The target was a Dabb family protein from Chloroflexota, possibly a single domain of a longer chain. Its binding site combined a helical stretch, the strand that follows it and nearby loop residues, and the binder was a nanobody.

Target sequence: MRLPLPEPGPATESVTAPRPLTHVVLFKLQDRSNDNVQRAAAMLRSLAGVVPTLREIEVGVNVVVSARAYDIALVTRFDSLADMEAYQIHPRHQAVSATMRELSEAIVAVDYESAQPS

Starting nanobody: QVQLVESGGGLVQSGDSLRLSCTASGRGFSLMDLGWYRQAPGKRRELVADIGSDGNTKYADSVKGRFTISRDNTKDTVYLQMNSLKPEDTAVYYCNAFLQRGMELYWGKGTQVTVSS

The two are predicted to dock like this:
């Protein structure tokens, strides 16, 4: 009556298929006052909706005080490495980047393949 | 990784000149924007001079006409020539390198400049 579902075939190569990417940047500011941290976070949030390849953006302000803590996290998601590279050369990113250079004591990043797209 | 090492600081008298040097190790110096910042006790770190990868320069108003930033990409070195030094120029001077594309930020450990009256 019903045939069993076919077994999945061997995985086809997807050498050209894009791999979703998550780009995380942590900022430690020179002036760590709450007002300055909030202004910097707002500037980073201004990237939302303006960069065509930027799929998701979250900007978080640290709420746990510790010696190792940074002040701001920027979490961004892209459909591919190429889309992240396009974001990085976008004029709005360049303007934000120049300002974050002046405000920051330290910037660190990690880039990883996103686990599952939302 | 880029490491920055400053040199040329010291104790001088008002009106004297000093030349600061900052040598970078690692790759990509010619692509970086380079700058000198300074921090006096109890003050925020402030920009003194910046030189872009394109060679364009910017200066703080307090140092215009007295200080000159330059770079030598064959030696991976950025310089700050400081003329007509004033006691107000007393600070720790930090070399800064920035690769804008990835927001790669590097600071030197700093060199002390002290200008006595």
């Amino acid at each position: 009556m019903r045939l069993p579902l076919p077994e999945p075939g061997p995985a086809t190569e997807s050498v050209t298929a894009p791999r979703p990417l998550t780009h995380v940047v942590l900022f430690k500011l020179q002036d760590r006052s709450n007002d300055n941290v909030q202004r910097a976070a707002a500037m980073l949030r201004s990237l939302a909706g303006v960069v065509p390849t930027l799929r998701e953006i979250e900007v978080g302000v640290n709420v746990v005080v510790s010696a190792r803590a940074y002040d701001i996290a920027l979490v961004t998601r892209f459909d591919s490495l190429a889309d992240m590279e396009a974001y990085q050369i976008h004029p709005r990113h360049q303007a934000v980047s120049a300002t974050m250079r002046e405000l920051s004591e330290a910037i660190v990043a990690v880039d990883y393949e996103s686990a599952q797209p939302s | 990784q880029v490491q920055l090492v400053e040199s040329g600081g010291g104790l001088v008298q008002s009106g004297d000149s000093l030349r600061l040097s900052c040598t970078a190790s690692g790759r990509g110096f010619s692509l970086m924007d380079l700058g000198w910042y300074r921090q006096a006790p109890g003050k925020r770190r402030e920009l003194v001079a910046d030189i872009g990868s394109d060679g364009n320069t910017k200066y703080a108003d307090s140092v215009k006409g007295r200080f000159t930033i330059s770079r030598d990409n064959t030696k991976d070195t950025v310089y700050l020539q400081m003329n007509s030094l004033k006691p107000e120029d007393t600070a720790v001077y930090y070399c800064n390198a920035f690769l804008q594309r990835g927001m790669e930020l590097y600071w030197g450990k700093g060199t002390q400049v002290t200008v006595s009256s």

No experiment informed this work: the structures and all effects on binding were computational predictions. Residues were numbered sequentially along each chain, not by an antibody scheme. Each round mutated the parent, meaning the best design up to then.

In the starting model, the nanobody's CDR3 loop lay across target residues from Q88 to I107, with binder M103 among the target's F27, H93, S97 and I107. Target R101 was met by binder D33, D50, N96 and F98, while framework residues R44 and R45 formed salt bridges to target D31 and E105. Both chains had an arginine at position 101.

Round 1 made three CDR3 mutations, F to E at position 98, R to D at 101 and L to I at 105, and computed binding went down sharply. In the parent, these residues had rested against target S97 and R101, Q88, and S104 and I107, respectively. The variant had no reliable docked structure. Replacing a ring and a positive charge with two acids changed the loop's chemistry drastically, but no single mutation could be blamed.

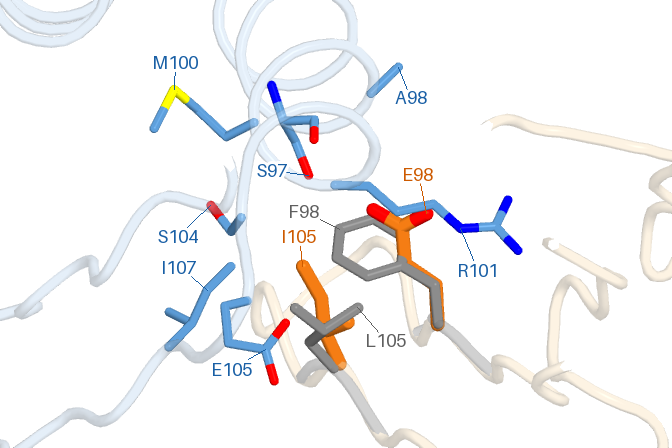
L to I at 105 and F to E at 98, overlaid on the parent's pose near target S97, R101 and I107, with old side chains gray, new ones orange and target residues blue. The close-ups each come from a single predicted structure, whose polar contacts are dashed; the discussion ignores those that don't recur across predictions.

In round 2, N to Q at position 96, F to D at 98 and R to Q at 101 scored far below the parent. Binder N96 had hydrogen-bonded to target R101, against which F98 also lay. The complex could no longer be modelled with confidence, so an acid placed near that arginine apparently did not make up for what was removed.

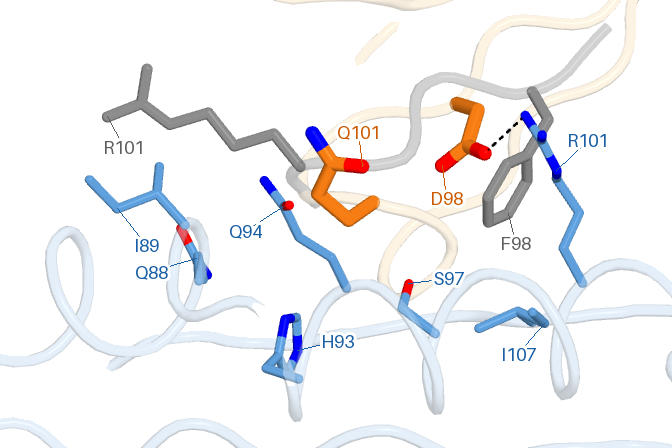
R to Q at 101 and F to D at 98, with target Q88, S97 and R101.

Round 3 changed Q to T at position 100 in CDR3 and was predicted to weaken binding. Threonine kept both the contact with target Q94 and the backbone hydrogen bond to S97, so the contacts left the decline unexplained.

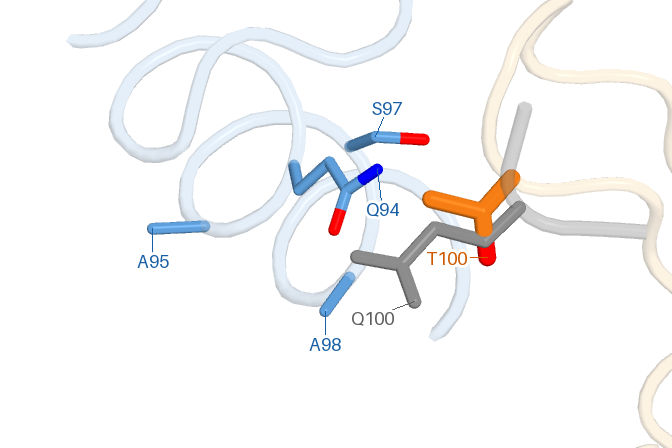
Q to T at 100, with target Q94, S97 and A98.

F to L at position 98, alone in round 4, was predicted to be severely damaging. The phenyl ring had covered target S97 and R101, and with leucine no dependable pose emerged. Hydrophobicity alone thus seemed insufficient. A flat aromatic face can lie along an arginine side chain in a way that a branched aliphatic group cannot.

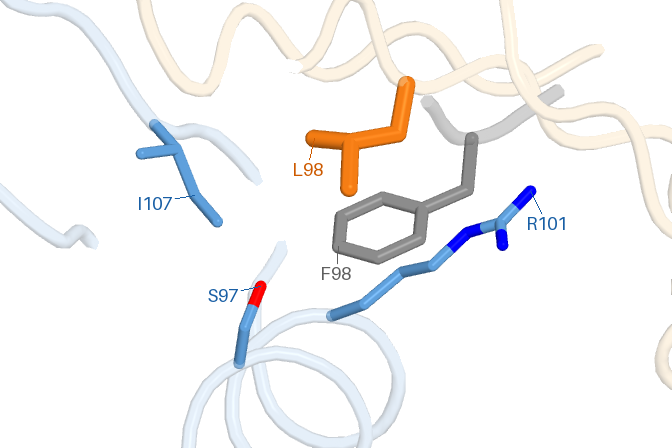
F to L at 98, with target S97, R101 and I107.

Round 5 combined D to T at position 33 and G to T at 35, both in CDR1, with G to N at 102 in CDR3, and it scored below the parent. Binder D33 had made a backbone hydrogen bond to target R101, while the glycines at 35 and 102 only grazed target R101 and Q88, respectively. The variant's placement was uncertain. Crowding near the target arginine was a possible cause, though untested in isolation.

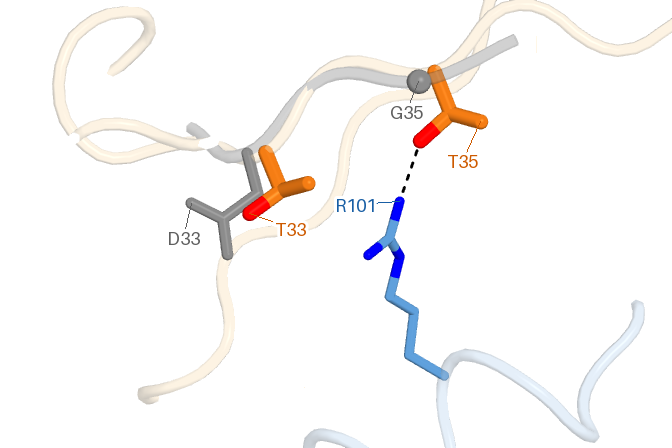
D to T at 33 and G to T at 35, with target R101.

With G to H at position 102 in round 6, computed binding went up. Histidine, like glycine, made only glancing contact with target Q88, so no new interaction accounted for the gain. Replacing a flexible glycine may have steadied the loop. This variant became the parent.

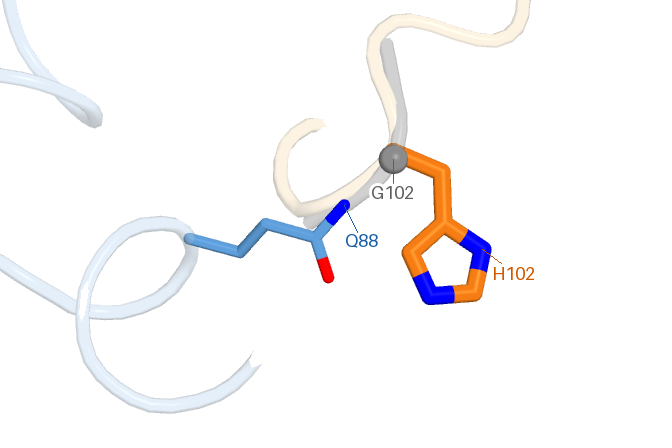
G to H at 102, with target Q88.

Round 7 introduced F to Y at position 98, which was predicted to be advantageous. Tyrosine preserved the ring's contact with target S97 and R101 and added hydrogen bonding to both the side chain and the backbone of S97. Binder Q100 gave up a hydrogen bond to the backbone of target Q94. The added hydroxyl presumably outweighed that loss by finding polar partners beside a surface the ring already fitted. Y98 was carried forward alongside H102.

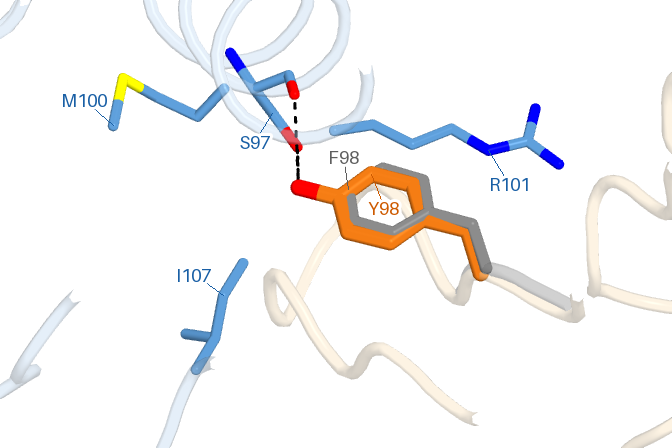
F to Y at 98, with target S97, M100 and R101.

Round 8 brought together M to Y at position 32, Q to I at 100 and H back to G at 102, and was predicted to weaken binding. Neither residue at 32, in CDR1, touched the target consistently. Isoleucine exchanged a hydrogen bond to target Q94 for wider packing over Q94, S97 and A98, and binder L105 lost touch with target E105. Undoing the earlier histidine gain could have contributed, but the effects were not separated.

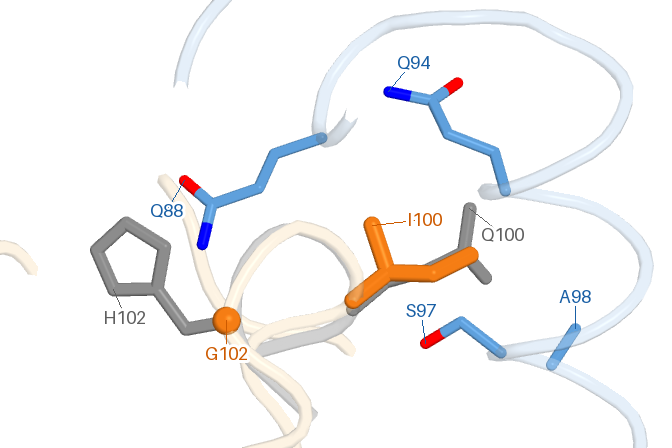
Q to I at 100 and H to G at 102, with target Q88, Q94, S97 and A98.

In round 9, Q to L at position 100 was predicted to be tolerated, scoring about level with the parent. Leucine lost the hydrogen bond to target Q94 but lay against Q94, S97 and A98, and the backbone bond to S97 remained. Extra nonpolar contact seemed to offset the polar loss, and the parent was retained.

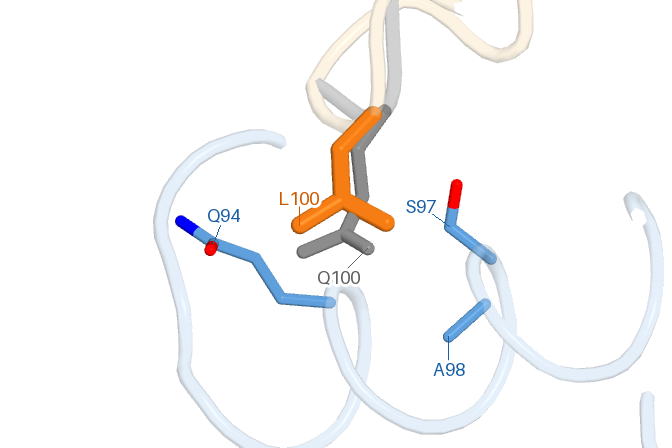
Q to L at 100, with target Q94, S97 and A98.

Round 10 changed D to S at position 33, M to P at 103 and L to V at 105, and computed binding fell steeply. D33 had by then only brushed target R101, whereas the two CDR3 residues were well engaged: M103 with target F27, H93, S97 and I107, and L105 with target S104 through I107. No trustworthy pose was found. Shortening both hydrophobic side chains plausibly left these surfaces uncovered.

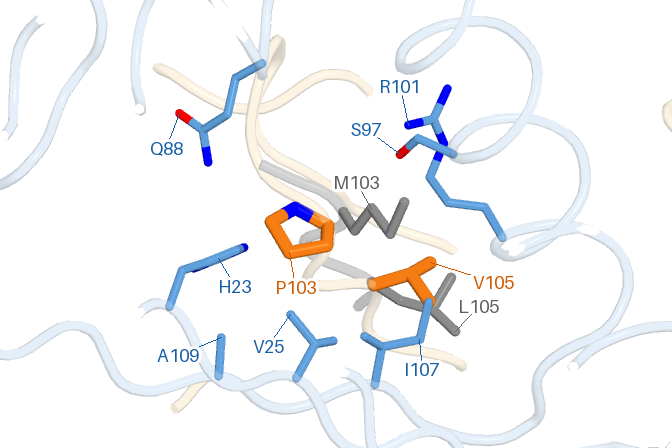
M to P at 103 and L to V at 105, with target S97, R101 and I107.

T to I at position 57, Q to P at 100 and M to I at 103 made up round 11, which scored far below the parent. Position 57, in CDR2, had no lasting target contact before or after. Proline left target Q94 and S97 and merely skimmed Q88, while I103 met target I107 and A109 but no longer F27, H93 or S97. Binder Y98 lost its packing on target S97 and its bond to that residue's backbone, and L105 parted from target E105. Framework Y37 and W107 gained contacts with target E102 and S104, respectively, but the pattern suggested a loop that had slipped off the helix.

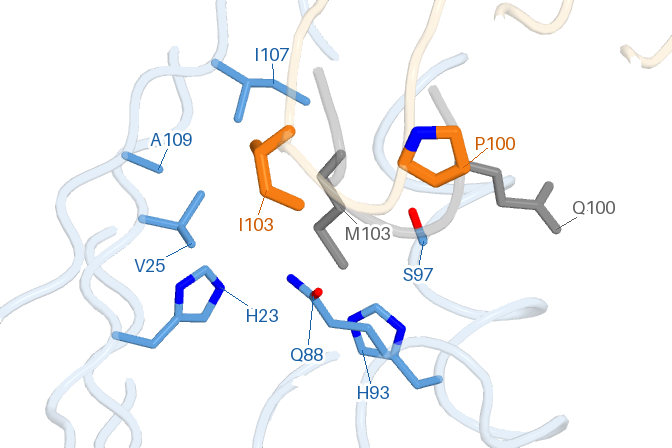
M to I at 103 and Q to P at 100, with target Q88, H93, S97, I107 and A109.

Round 12 combined M to Y at position 32, D to L at 33 and Q to L at 100, and was predicted to strengthen binding. Y32 made no steady contact, but L33 settled against target R101, which the aspartate had scarcely reached. L100 lay on target S97 and A98, keeping the backbone bond but leaving Q94. Binder Y37 gained packing and a hydrogen bond with target E102, while L105 lost target E105. Since L100 alone had been neutral, leucine against the arginine's aliphatic stem was an appealing explanation, although no variant isolated it. All three mutations passed into the new parent.

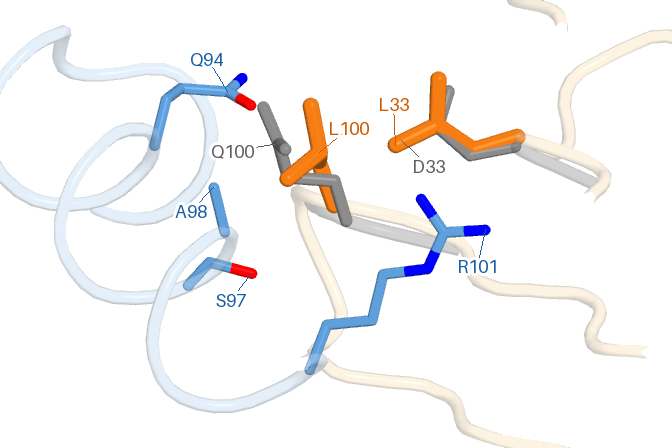
Q to L at 100 and D to L at 33, with target Q94, S97, A98 and R101.

In round 13, M to N at position 103 was predicted to be highly damaging, and the binder could not be placed with confidence. Methionine had reached among target F27, H93, S97 and I107. A short, polar amide was probably a poor substitute for a long, flexible, nonpolar chain in this largely hydrophobic setting.

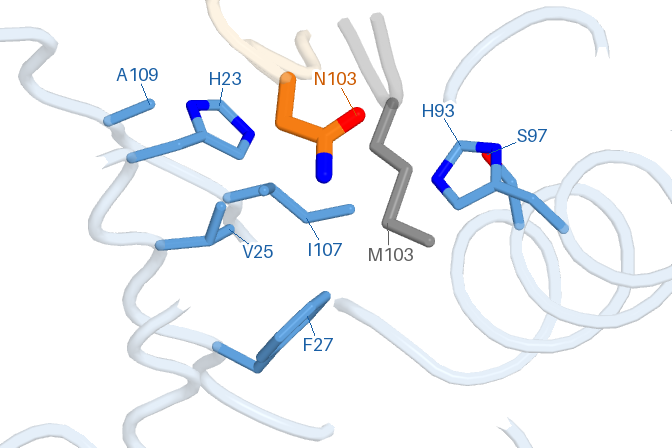
M to N at 103, with target F27, H93, S97 and I107.

Round 14 made G to K at position 35, R to K at 101 and L to T at 105, and computed binding dropped heavily. With no credible pose, only the old contacts offered guidance. Lysine at 35 would have put bulk and positive charge near target R101, and threonine offered less nonpolar surface to target S104, A106 and I107. The part played by lysine at 101, where arginine had touched target Q88, was unknown.

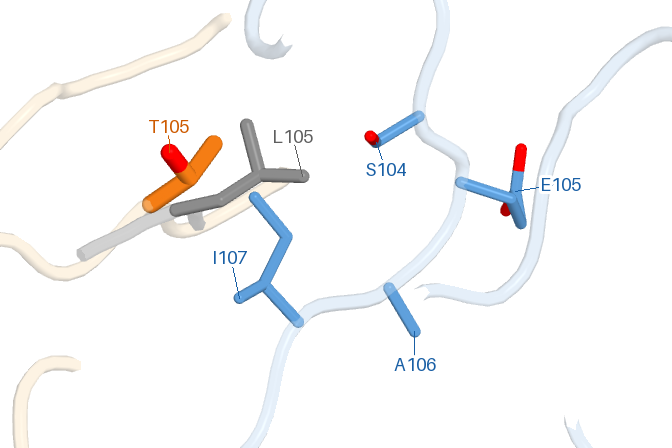
L to T at 105, overlaid on the parent's pose, with target S104, E105, A106 and I107.

For round 15, L to N at position 100, R to K at 101 and L to E at 105 together scored far below the parent. Again the docking was unreliable. Polar groups had replaced the leucines lying on the target's helix and strand, and a glutamate at 105 might also have been repelled by the nearby target E105.

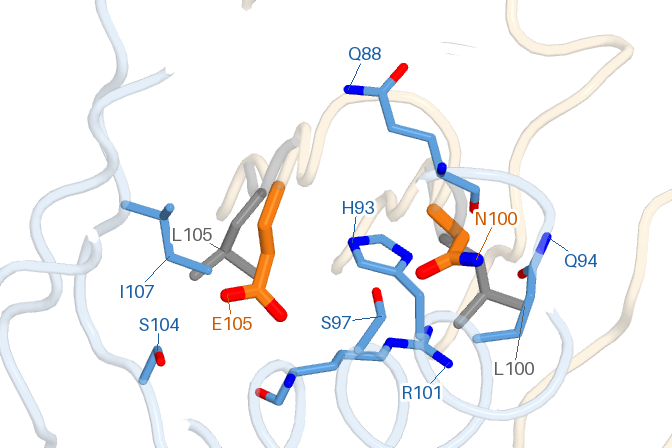
L to N at 100 and L to E at 105, overlaid on the parent's pose, with target Q94, S97, S104 and I107.

L to P at position 100, in round 16, left computed binding essentially unchanged, and the parent stayed. Proline gave up the packing on target S97 and A98, and binder W107 lost a hydrogen bond to the backbone of target E105. The backbone bond from position 100 to S97 survived, presumably through the carbonyl, since proline has no amide hydrogen. In hindsight, this pointed toward I103 as the disruptive mutation in round 11, though the parents differed.

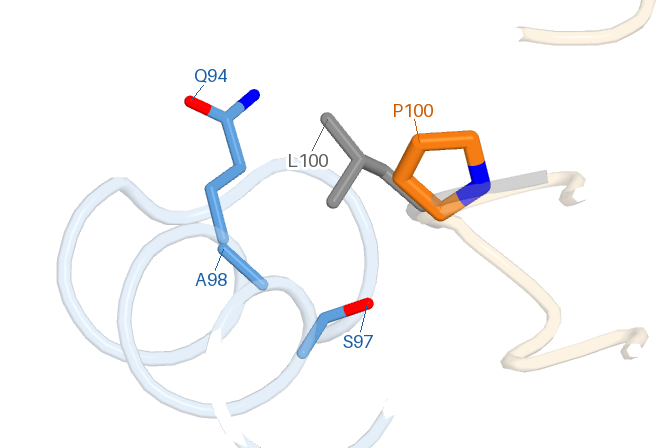
L to P at 100, with target Q94, S97 and A98.

Round 17 placed Y instead of L at position 100 and was predicted to weaken binding. Tyrosine made the same contacts as leucine with target S97 and A98. Elsewhere, binder M103 gained contact with target M100, while Y37 lost its packing on target E102. The larger ring may have nudged the binder, but the local contacts gave no clear cause.

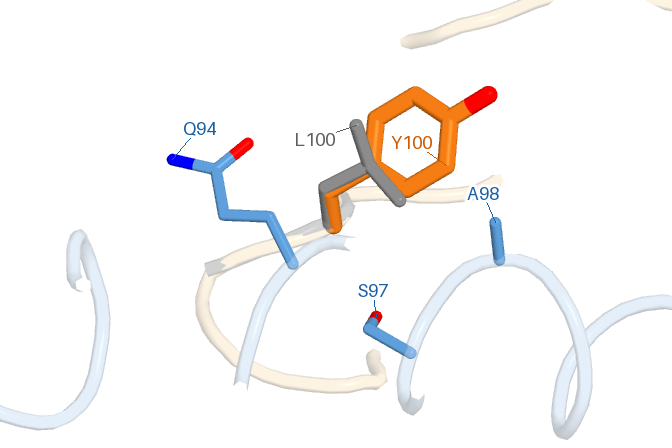
L to Y at 100, with target Q94, S97 and A98.

Round 18 changed D to Q at position 50, R to Y at 101 and M to L at 103, a set predicted to be very damaging. It yielded no well-defined complex. The CDR2 mutation removed the charge that had paired with target R101, while the others altered the residues facing target Q88 and the F27 patch. Any of these could have been responsible.

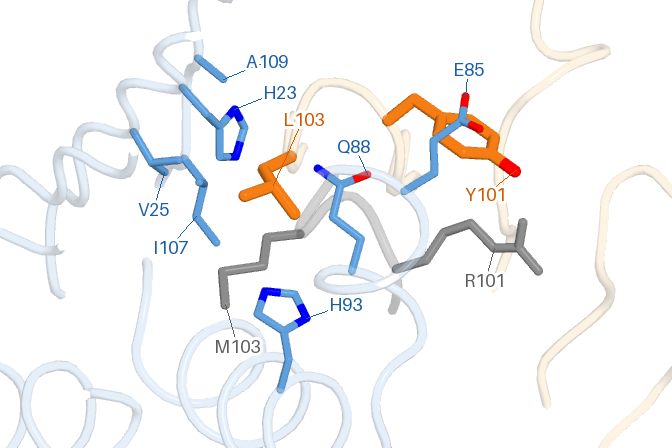
M to L at 103 and R to Y at 101, with target Q88, H93 and I107.

In round 19, R to L at position 101 scored below the parent. Leucine lay against target I89 and Q94 rather than Q88, and binder Y37 again lost its packing on target E102. Arginine's reach and polar tip may have suited this end of the helix better, although it had formed no salt bridge there.

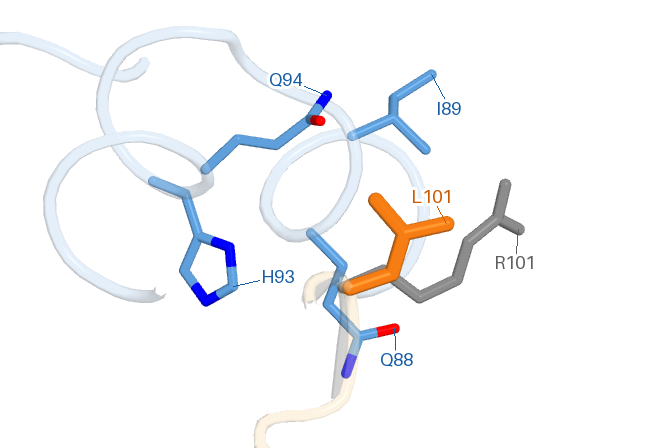
R to L at 101, with target Q88, I89, H93 and Q94.

The best design overall was the parent established in round 12, carrying Y32, L33, Y98, L100 and H102. It scored far above the starting nanobody, and its interface was predicted with confidence.

Final nanobody: QVQLVESGGGLVQSGDSLRLSCTASGRGFSLYLLGWYRQAPGKRRELVADIGSDGNTKYADSVKGRFTISRDNTKDTVYLQMNSLKPEDTAVYYCNAYLLRHMELYWGKGTQVTVSS

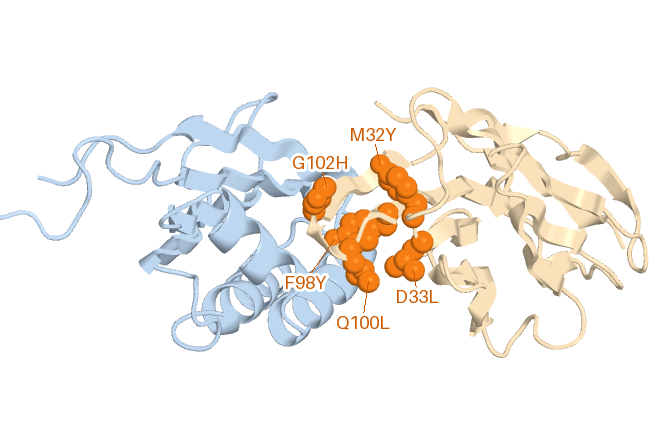
The whole final complex, with the target pale blue, the binder pale orange and side chains that differ from the start as orange spheres.

The predictions favored a binder that surrounded target R101 and covered the neighboring helix and strand. The clearest preferences were for an aromatic ring at binder position 98, best of all a tyrosine bonding to target S97, and for methionine at 103, reaching target F27 and I107. Binder L33, D50 and N96 completed the setting around the target arginine, and L105 covered the strand, although these were changed only in combination. Framework Y37, R44, R45 and W107, never mutated, engaged the target's acidic D31, E102 and E105.

Histidine was favored over glycine at binder position 102, and arginine over leucine at 101. Position 100 accepted glutamine, leucine or proline with its backbone bond to target S97 intact, but did less well with threonine or tyrosine. The predictions argued most firmly against losing the ring at 98 or putting a short polar residue at 103 and, with less certainty, against adding bulk at 35 or making 105 smaller or polar.